# Editing a nanobody against an ArsR family regulator

Target, an ArsR family transcriptional regulator from Caldanaerobius: MPDIQELKVKLFKGFSDYTRLSIVEALKKREKTVSELVEEIGSTQANISGHLRCLKEWGILGSRQEGRNIYYFIQDKKILDILKTADAVIANFIESLYKNSKVQPSL

Starting nanobody, numbered sequentially along the chain: QVQLQESGGGLVQAGGSLRLSCAASGSLFKNSPMGWYRQAPGKQRELVAVIVNTIIVPADSVKGRFTISRDNAKNTVYLQMDSLRPEDTAVYYCNAKLSLFAEEQYWGQGTQVTVSS

The two are predicted to dock like this:
């Protein structure tokens, strides 16, 4: 039986992949099918489908079937708030890199 | 590889606005850092603002007055300069790196911005 720490670890592991983050970004405005995500992200259908299964298993995405199509969507808007906060942390890191670097033009 | 072309500089009165543009050609990616530096006469070149993908980092001296933005379709970065002051007078240079940790940098030729009192 996983405790809360184990659930947090699994949640963050769900975000710890470039393709999975790209999928979440692609779904910010609307739900999409696997085919739409493949076309937008540029990976293989097998790779996208595997990542979607992972994201759904961890409650980051939901899905619904409409006819022959399966649509994926962001389960909870708080997922986007987590990513926005991560962006703010990254902005501070970038600022520190530029404050510590030397920059000189080529002559 | 990468060539940068600035435009939009000129003479403007204090309190005025200018918009600088930097068009990039070559192999830049949306995650490639791009930014603006400036150099006033007798001073060292200093960072004005940098953008990496959607993350914006302005220098403290221009925060709230200058805004950096990026149009990936045009491969162009912009610097909107509002509430200009005479101390903003400098040559403004566009800068790019292929990635955040890359050491090699690319520079434009510079565009003069002069703010009269």
């Amino acid at each position: 039986m996983p405790d809360i720490q184990e659930l947090k670890v699994k949640l963050f592991k769900g975000f710890s992949d470039y393709t999975r983050l790209s999928i979440v970004e692609a779904l910010k405005k609307r739900e999409k099918t696997v085919s739409e995500l493949v076309e937008e992200i540029g990976s293989t259908q097998a790779n996208i489908s595997g990542h979607l299964r992972c994201l759904k298993e961890w409650g980051i995405l939901g899905s619904r079937q409409e006819g022959r199509n399966i649509y994926y969507f962001i389960q909870d808007k708080k997922i986007l708030d987590i990513l926005k906060t991560a962006d703010a942390v990254i902005a501070n890191f970038i600022e520190s890199l530029y404050k510590n670097s030397k920059v000189q033009p080529s002559l | 590889q990468v060539q940068l072309q600035e435009s939009g500089g000129g003479l403007v009165q204090a309190g005025g606005s200018l918009r600088l543009s930097c068009a990039a050609s070559g192999s830049l990616f949306k995650n490639s850092p791009m930014g603006w530096y400036r150099q006033a006469p007798g001073k060292q070149r200093e960072l004005v603002a940098v953008i990496v993908n959607t993350i914006i980092v302005p220098a403290d001296s221009v925060k709230g007055r200058f805004t950096i933005s990026r149009d990936n379709a045009k491969n162009t970065v912009y610097l909107q300069m509002d509430s200009l002051r005479p101390e903003d007078t400098a040559v403004y240079y566009c800068n790019a790196k292929l990635s955040l940790f890359a050491e090699e940098q690319y520079w434009g030729q510079g565009t003069q911005v002069t703010v009269s009192s």

All structures and binding outcomes here are computed predictions, untested by experiment.

## Mutant 1

Q: Is a nanobody with Pro33Ile, Leu100Phe, Glu103Lys and Gln105Ser worth making for tighter binding?

A: No, it is predicted to bind far worse than the start. In the starting binder, Leu100 in CDR3 rests against target Ile94 and Leu97, and Pro33 in CDR1 grazes target Tyr98. Larger side chains may crowd this helix, but the mutant has no reliable pose to inspect.

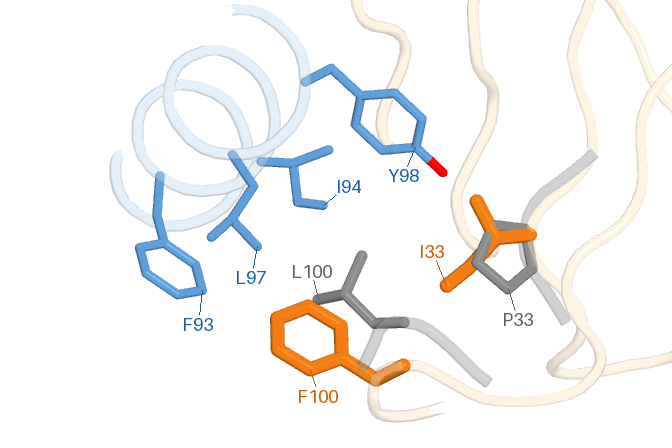
Leu100Phe and Pro33Ile overlaid on the starting pose, with old side chains gray, new ones orange, and target Phe93, Ile94, Leu97 and Tyr98 blue. Throughout, dashed lines are the polar contacts of just the one model drawn; the text follows the consensus of the predictions, so the two can differ.

## Mutant 2

Q: Is the binder improved by Pro33Val, Val50Phe and Ile55Val?

A: It appears not; predicted binding worsens. In CDR2, Val50 originally meets target Tyr98, while Ile55 covers target Ile90, Ala91 and Ile94. A phenyl ring may be too bulky at 50, though the uncertain placement leaves this a guess.

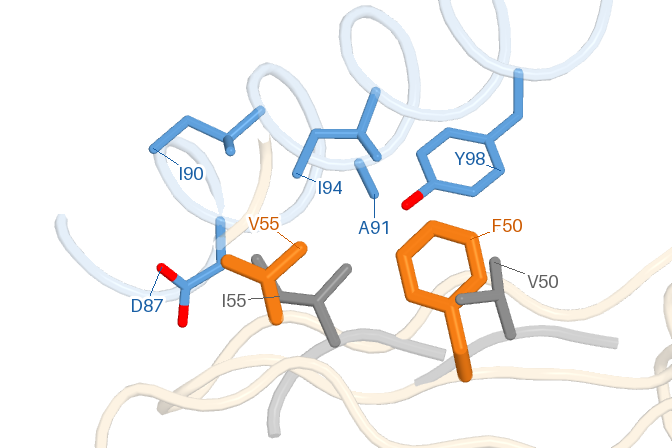
Ile55Val and Val50Phe with target Asp87, Ile90, Ala91, Ile94 and Tyr98.

## Mutant 3

Q: Which way does binding move with Val50Met, Ile55Leu, Leu100Gln and Phe101Met?

A: Sharply downward, by prediction. Four hydrophobic contact residues change together, including binder Phe101, which lies against target Phe93 and Leu97. Losing that ring and putting a polar amide at 100 plausibly weakens the nonpolar patch, and no convincing complex forms.

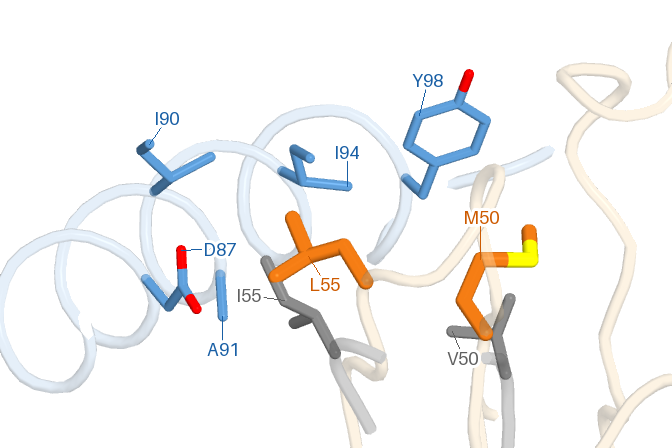
Ile55Leu and Val50Met with target Asp87, Ile90, Ala91, Ile94 and Tyr98.

## Mutant 4

Q: Would a mutant with Phe29Asp, Met34Leu, Leu100Ile and Glu103Lys bind less well than the current lead?

A: No, it is expected to bind about as well, so the start stays. Binder positions 29, 34 and 103 have no lasting target contact before or after. Ile100 only brushes target Phe93 and Leu97. Binder Val57 gains packing on target Ala91, while binder Asp60 loses its salt bridge to target Lys99, so the changes may cancel.

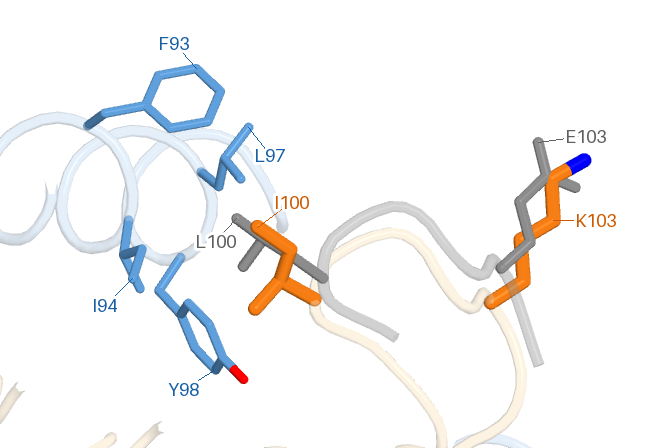
Leu100Ile and Glu103Lys with target Phe93, Ile94, Leu97 and Tyr98.

## Mutant 5

Q: Does Lys97Arg help or hurt?

A: It helps predicted binding, and this mutant becomes the current lead. In CDR3, lysine only skims target Tyr98, whereas arginine packs against it, probably because its flat guanidinium group suits an aromatic ring. Binder Pro33 also settles on Tyr98, Leu100's backbone hydrogen-bonds to it, and Val57 reaches target Ala91. The gain comes despite losing the Asp60 salt bridge and the packing of binder Leu47 on Tyr98 and Ile55 on target Ile94.

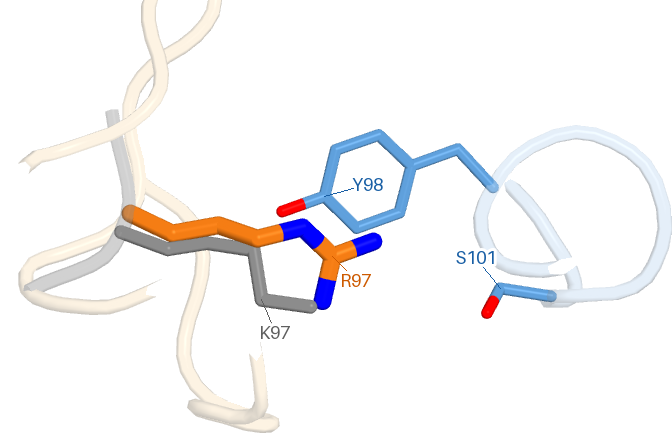
Lys97Arg with target Tyr98 and Ser101.

## Mutant 6

Q: Is the combination of Val50Pro, Ile56Val and Leu100Gly worth synthesizing?

A: No, predicted binding is far worse, with no dependable pose. Glycine removes the side chain that covers target Ile94 and Leu97, and proline may distort the strand facing target Tyr98. Binder Ile56 has only a glancing contact with target Ala91 to lose.

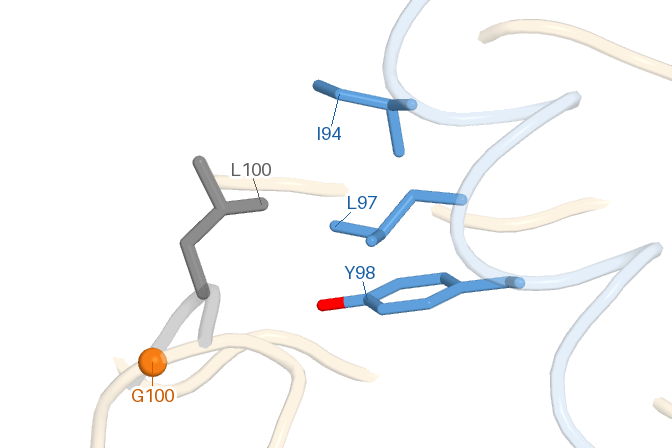
Leu100Gly overlaid on the current lead's pose, with target Ile94, Leu97 and Tyr98.

## Mutant 7

Q: Do Val50Leu, Val52Ala, Ile56Pro and Arg97Leu improve the binder?

A: It appears not; modelled binding falls steeply. Binder Val50 and Arg97 both support target Tyr98, and Val52 meets target Ile94. Altering all three and adding a proline to CDR2 leaves no trustworthy complex, and no single culprit.

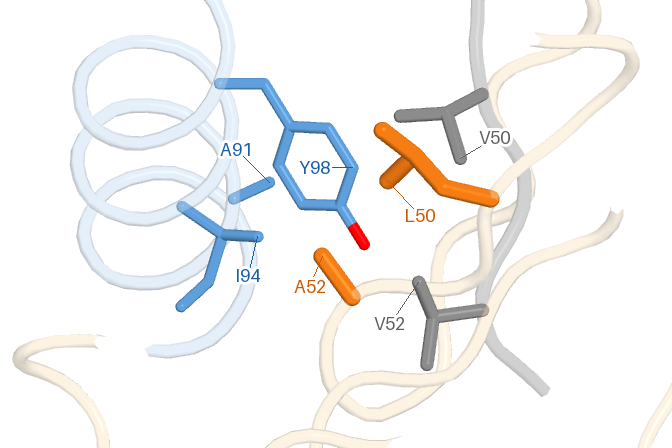
Val50Leu and Val52Ala with target Ala91, Ile94 and Tyr98.

## Mutant 8

Q: In which direction do Ile55Leu, Ile56Met, Leu100Tyr and Phe101Tyr shift binding?

A: Downward, according to the prediction. Binder Tyr100 keeps the backbone hydrogen bond to target Tyr98 but loses the packing on Ile94 and Leu97, and binder Tyr101 leaves target Phe93 and Leu97. Hydroxyl-bearing rings may fit this greasy surface poorly. Met56 drifts off the target, and new contacts, from Leu55 to target Asp87 and from binder Gln105 and Trp107 to the target's tail, do not compensate.

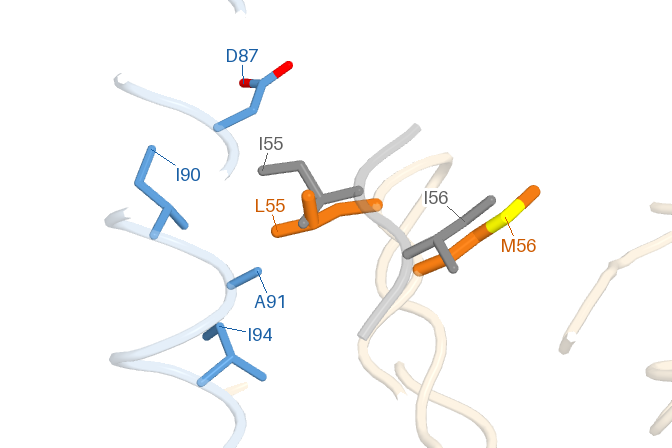
Ile55Leu and Ile56Met with target Asp87, Ile90, Ala91 and Ile94.

## Mutant 9

Q: Would Asn53Tyr, Ile55Val and Leu100Val leave binding weaker than in the current lead?

A: No, binding is predicted to be better, and all three are carried forward. Binder Tyr53 lightly touches target Glu25, Val55 adds target Asp87 to Ile90 and Ala91, and neighboring Thr54 gains a hydrogen bond to Asp87. Val100 gives up target Leu97 but keeps Ile94 and the backbone bond to Tyr98, while Val52 leaves Ile94. Shorter side chains may let CDR2 seat differently, but the credit cannot be divided.

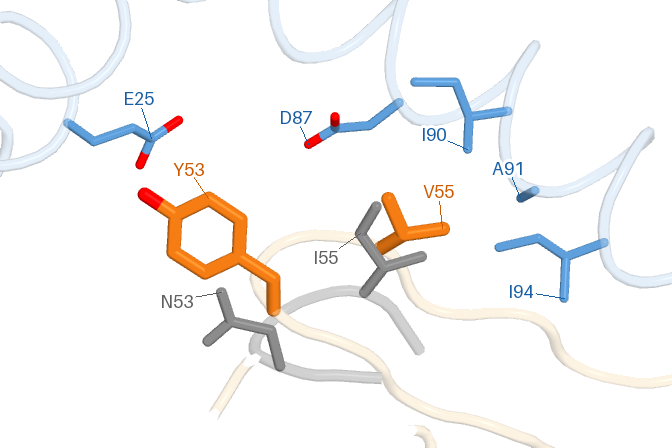
Ile55Val and Asn53Tyr with target Glu25, Asp87, Ile90, Ala91 and Ile94.

## Mutant 10

Q: Do Ile56Met, Val100Ala and Gln105Met help or hurt?

A: They hurt predicted binding badly. Binder Ala100 retains the backbone bond but no longer reaches target Ile94, suggesting that alanine is too small. Thr54's bond to target Asp87 also disappears. Met56 still just grazes target Ala91, and Met105's new packing on target Val103 cannot offset the losses.

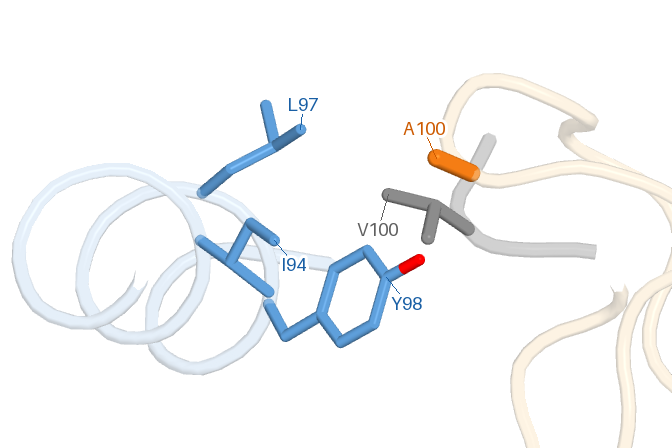
Val100Ala with target Ile94, Leu97 and Tyr98.

## Mutant 11

Q: For tighter binding, is it worth making Ile56Ala, Arg97Asn and Phe101Tyr together?

A: No, this mutant is expected to bind far worse, and its placement is unresolved. In the current lead, Arg97 lies against target Tyr98 and hydrogen-bonds to target Ser101; asparagine is probably too short to do both. Tyrosine at binder 101 again brings a hydroxyl toward nonpolar target Phe93 and Leu97.

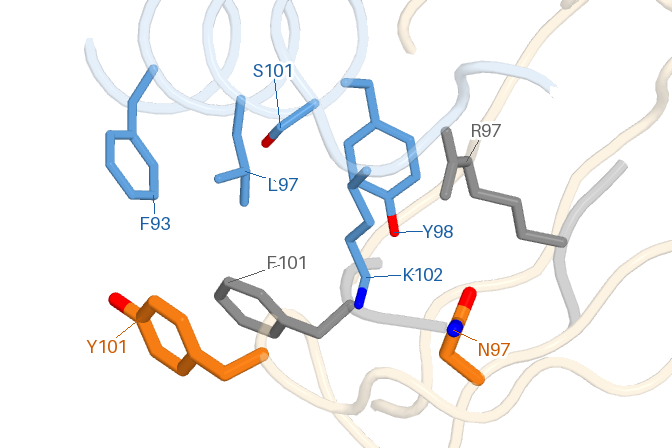
Phe101Tyr and Arg97Asn with target Phe93, Leu97, Tyr98, Ser101 and Lys102.

## Mutant 12

Q: Is the binder improved by Thr54Gly?

A: It appears not; this one edit greatly worsens predicted binding and leaves no reliable pose. Binder Thr54 packs against target Glu25 and hydrogen-bonds to target Asp87. Glycine has no side chain for either job and may also loosen CDR2.

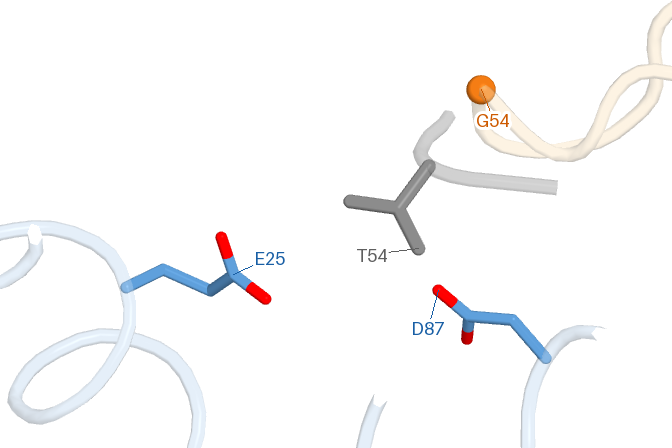
Thr54Gly with target Glu25 and Asp87.

## Mutant 13

Q: Which way do Thr54Ser, Ala59Met and Ser99Asp take binding?

A: Far downward in the model. Binder Ser54 keeps a hydroxyl yet holds neither target Glu25 nor Asp87, so threonine's methyl group may help position it. Asp99, like the serine before it, only brushes target Tyr98. Met59 gains packing on target Glu95 and Lys99, and Val52 regains target Ile94, without rescuing the mutant.

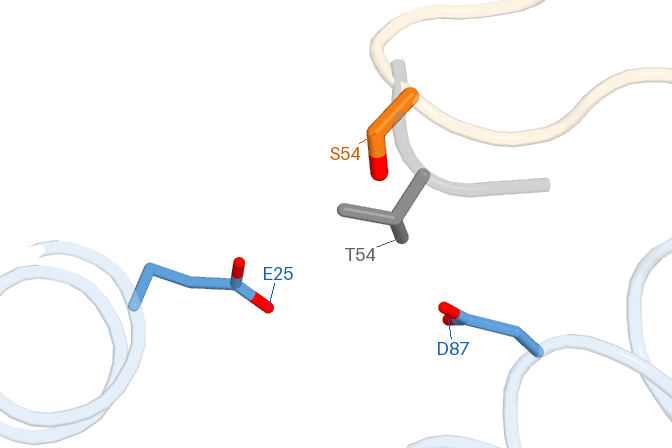
Thr54Ser with target Glu25 and Asp87.

## Mutant 14

Q: Would Ser99Phe bind less well than the current lead?

A: Yes, much less well, by prediction. Either side chain at this CDR3 position scarcely meets target Tyr98, so local contacts do not explain the drop. Farther away, binder Val52 regains target Ile94 while Thr54 loses its bond to target Asp87, suggesting that the ring shifts how the binder sits.

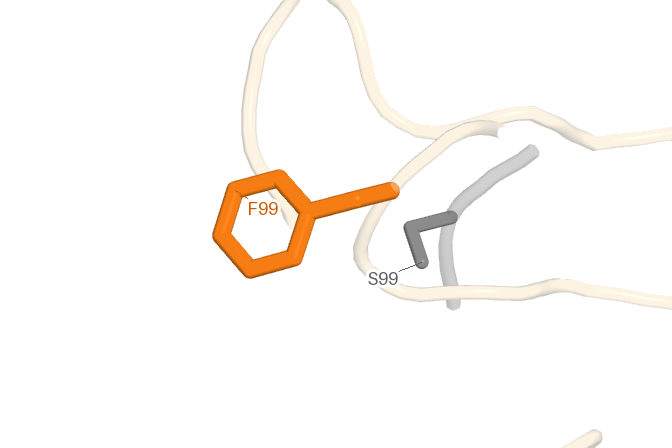
Ser99Phe, with no target residue near enough to draw.

## Mutant 15

Q: Do Val50Ile, Arg97Thr and Ser99Phe help or hurt?

A: They hurt modelled binding severely, and no credible complex emerges. Ser99Phe is already costly alone, and the other two edits replace binder residues that pack against target Tyr98. Threonine probably lacks arginine's reach, while isoleucine's effect cannot be separated out.

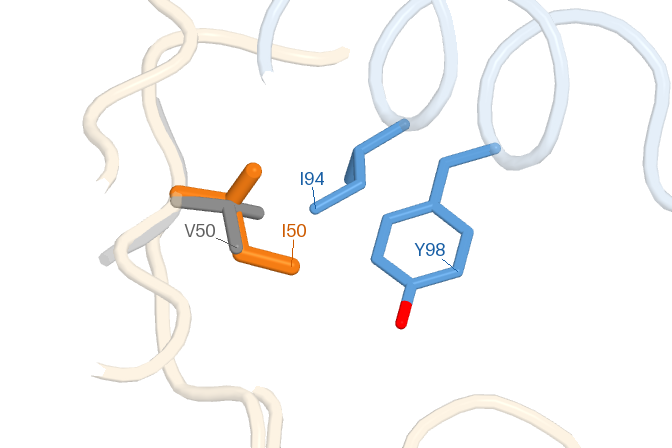
Val50Ile overlaid on the current lead's pose, with target Ile94 and Tyr98.

## Mutant 16

Q: Is a mutant with Phe29Asp, Met34Leu, Ile56Val and Pro58Thr worth synthesizing?

A: Likely yes: predicted binding improves, and it becomes the current lead. Binder positions 29 and 34 stay off the target, while 56 and 58 still only skim target Ala91 and Glu95. Binder Asp60 no longer sits near like-charged Glu95, which may ease repulsion. That also happens in mutant 13, however, and the contacts offer no firm explanation.

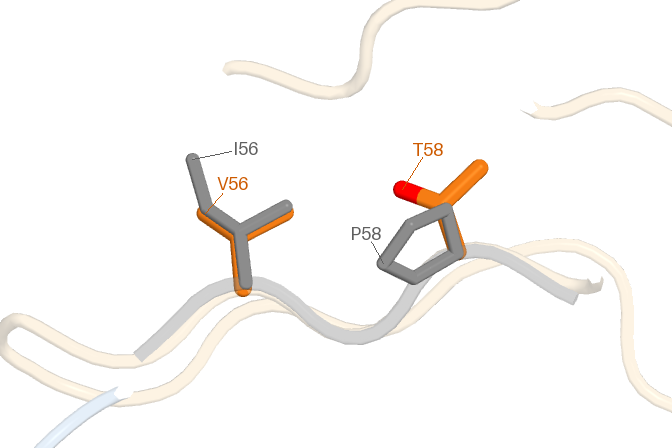
Ile56Val and Pro58Thr, with no target residue near enough to draw.

## What this target wants

Mutant 16 is the best design overall, carrying Phe29Asp, Met34Leu, Asn53Tyr, Ile55Val, Ile56Val, Pro58Thr, Lys97Arg and Leu100Val. It is predicted to bind far better than the start, with moderate confidence in its interface.

Final nanobody: QVQLQESGGGLVQAGGSLRLSCAASGSLDKNSPLGWYRQAPGKQRELVAVIVYTVVVTADSVKGRFTISRDNAKNTVYLQMDSLRPEDTAVYYCNARLSVFAEEQYWGQGTQVTVSS

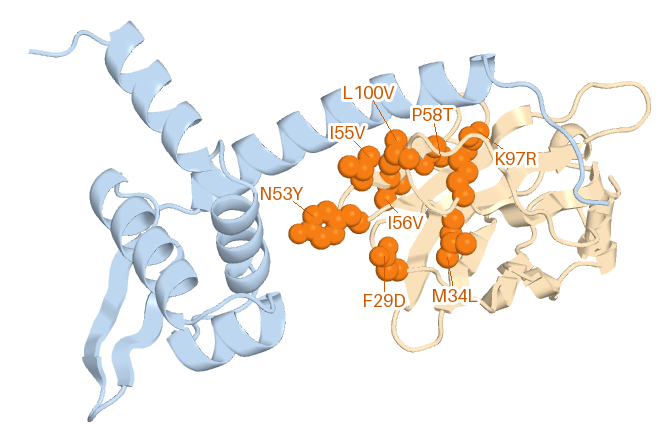
The final complex, with the target pale blue, the binder pale orange, and side chains that differ from the start as orange spheres.

The predictions favor a binder that covers the nonpolar face of the target helix from Asp87 to Tyr98. They favor arginine at binder 97, joining compact Pro33 and Val50 around target Tyr98, and threonine at 54 to hydrogen-bond with target Asp87. Single edits support both the arginine and the threonine.

Evidence from combined edits favors valine at binder 55 against target Ile90 and Ala91, a medium aliphatic side chain at 100 against Ile94, and phenylalanine at 101 against Phe93 and Leu97. Binder Val57 also lines the helix, while framework Tyr37, Arg45 and Trp107 hold the target's tail at Val103.

The predictions argue against glycine at binder 54 and phenylalanine at 99. Less directly, they discourage serine at 54, replacing Val50, Arg97 or Phe101, and tiny, polar or aromatic side chains at 100.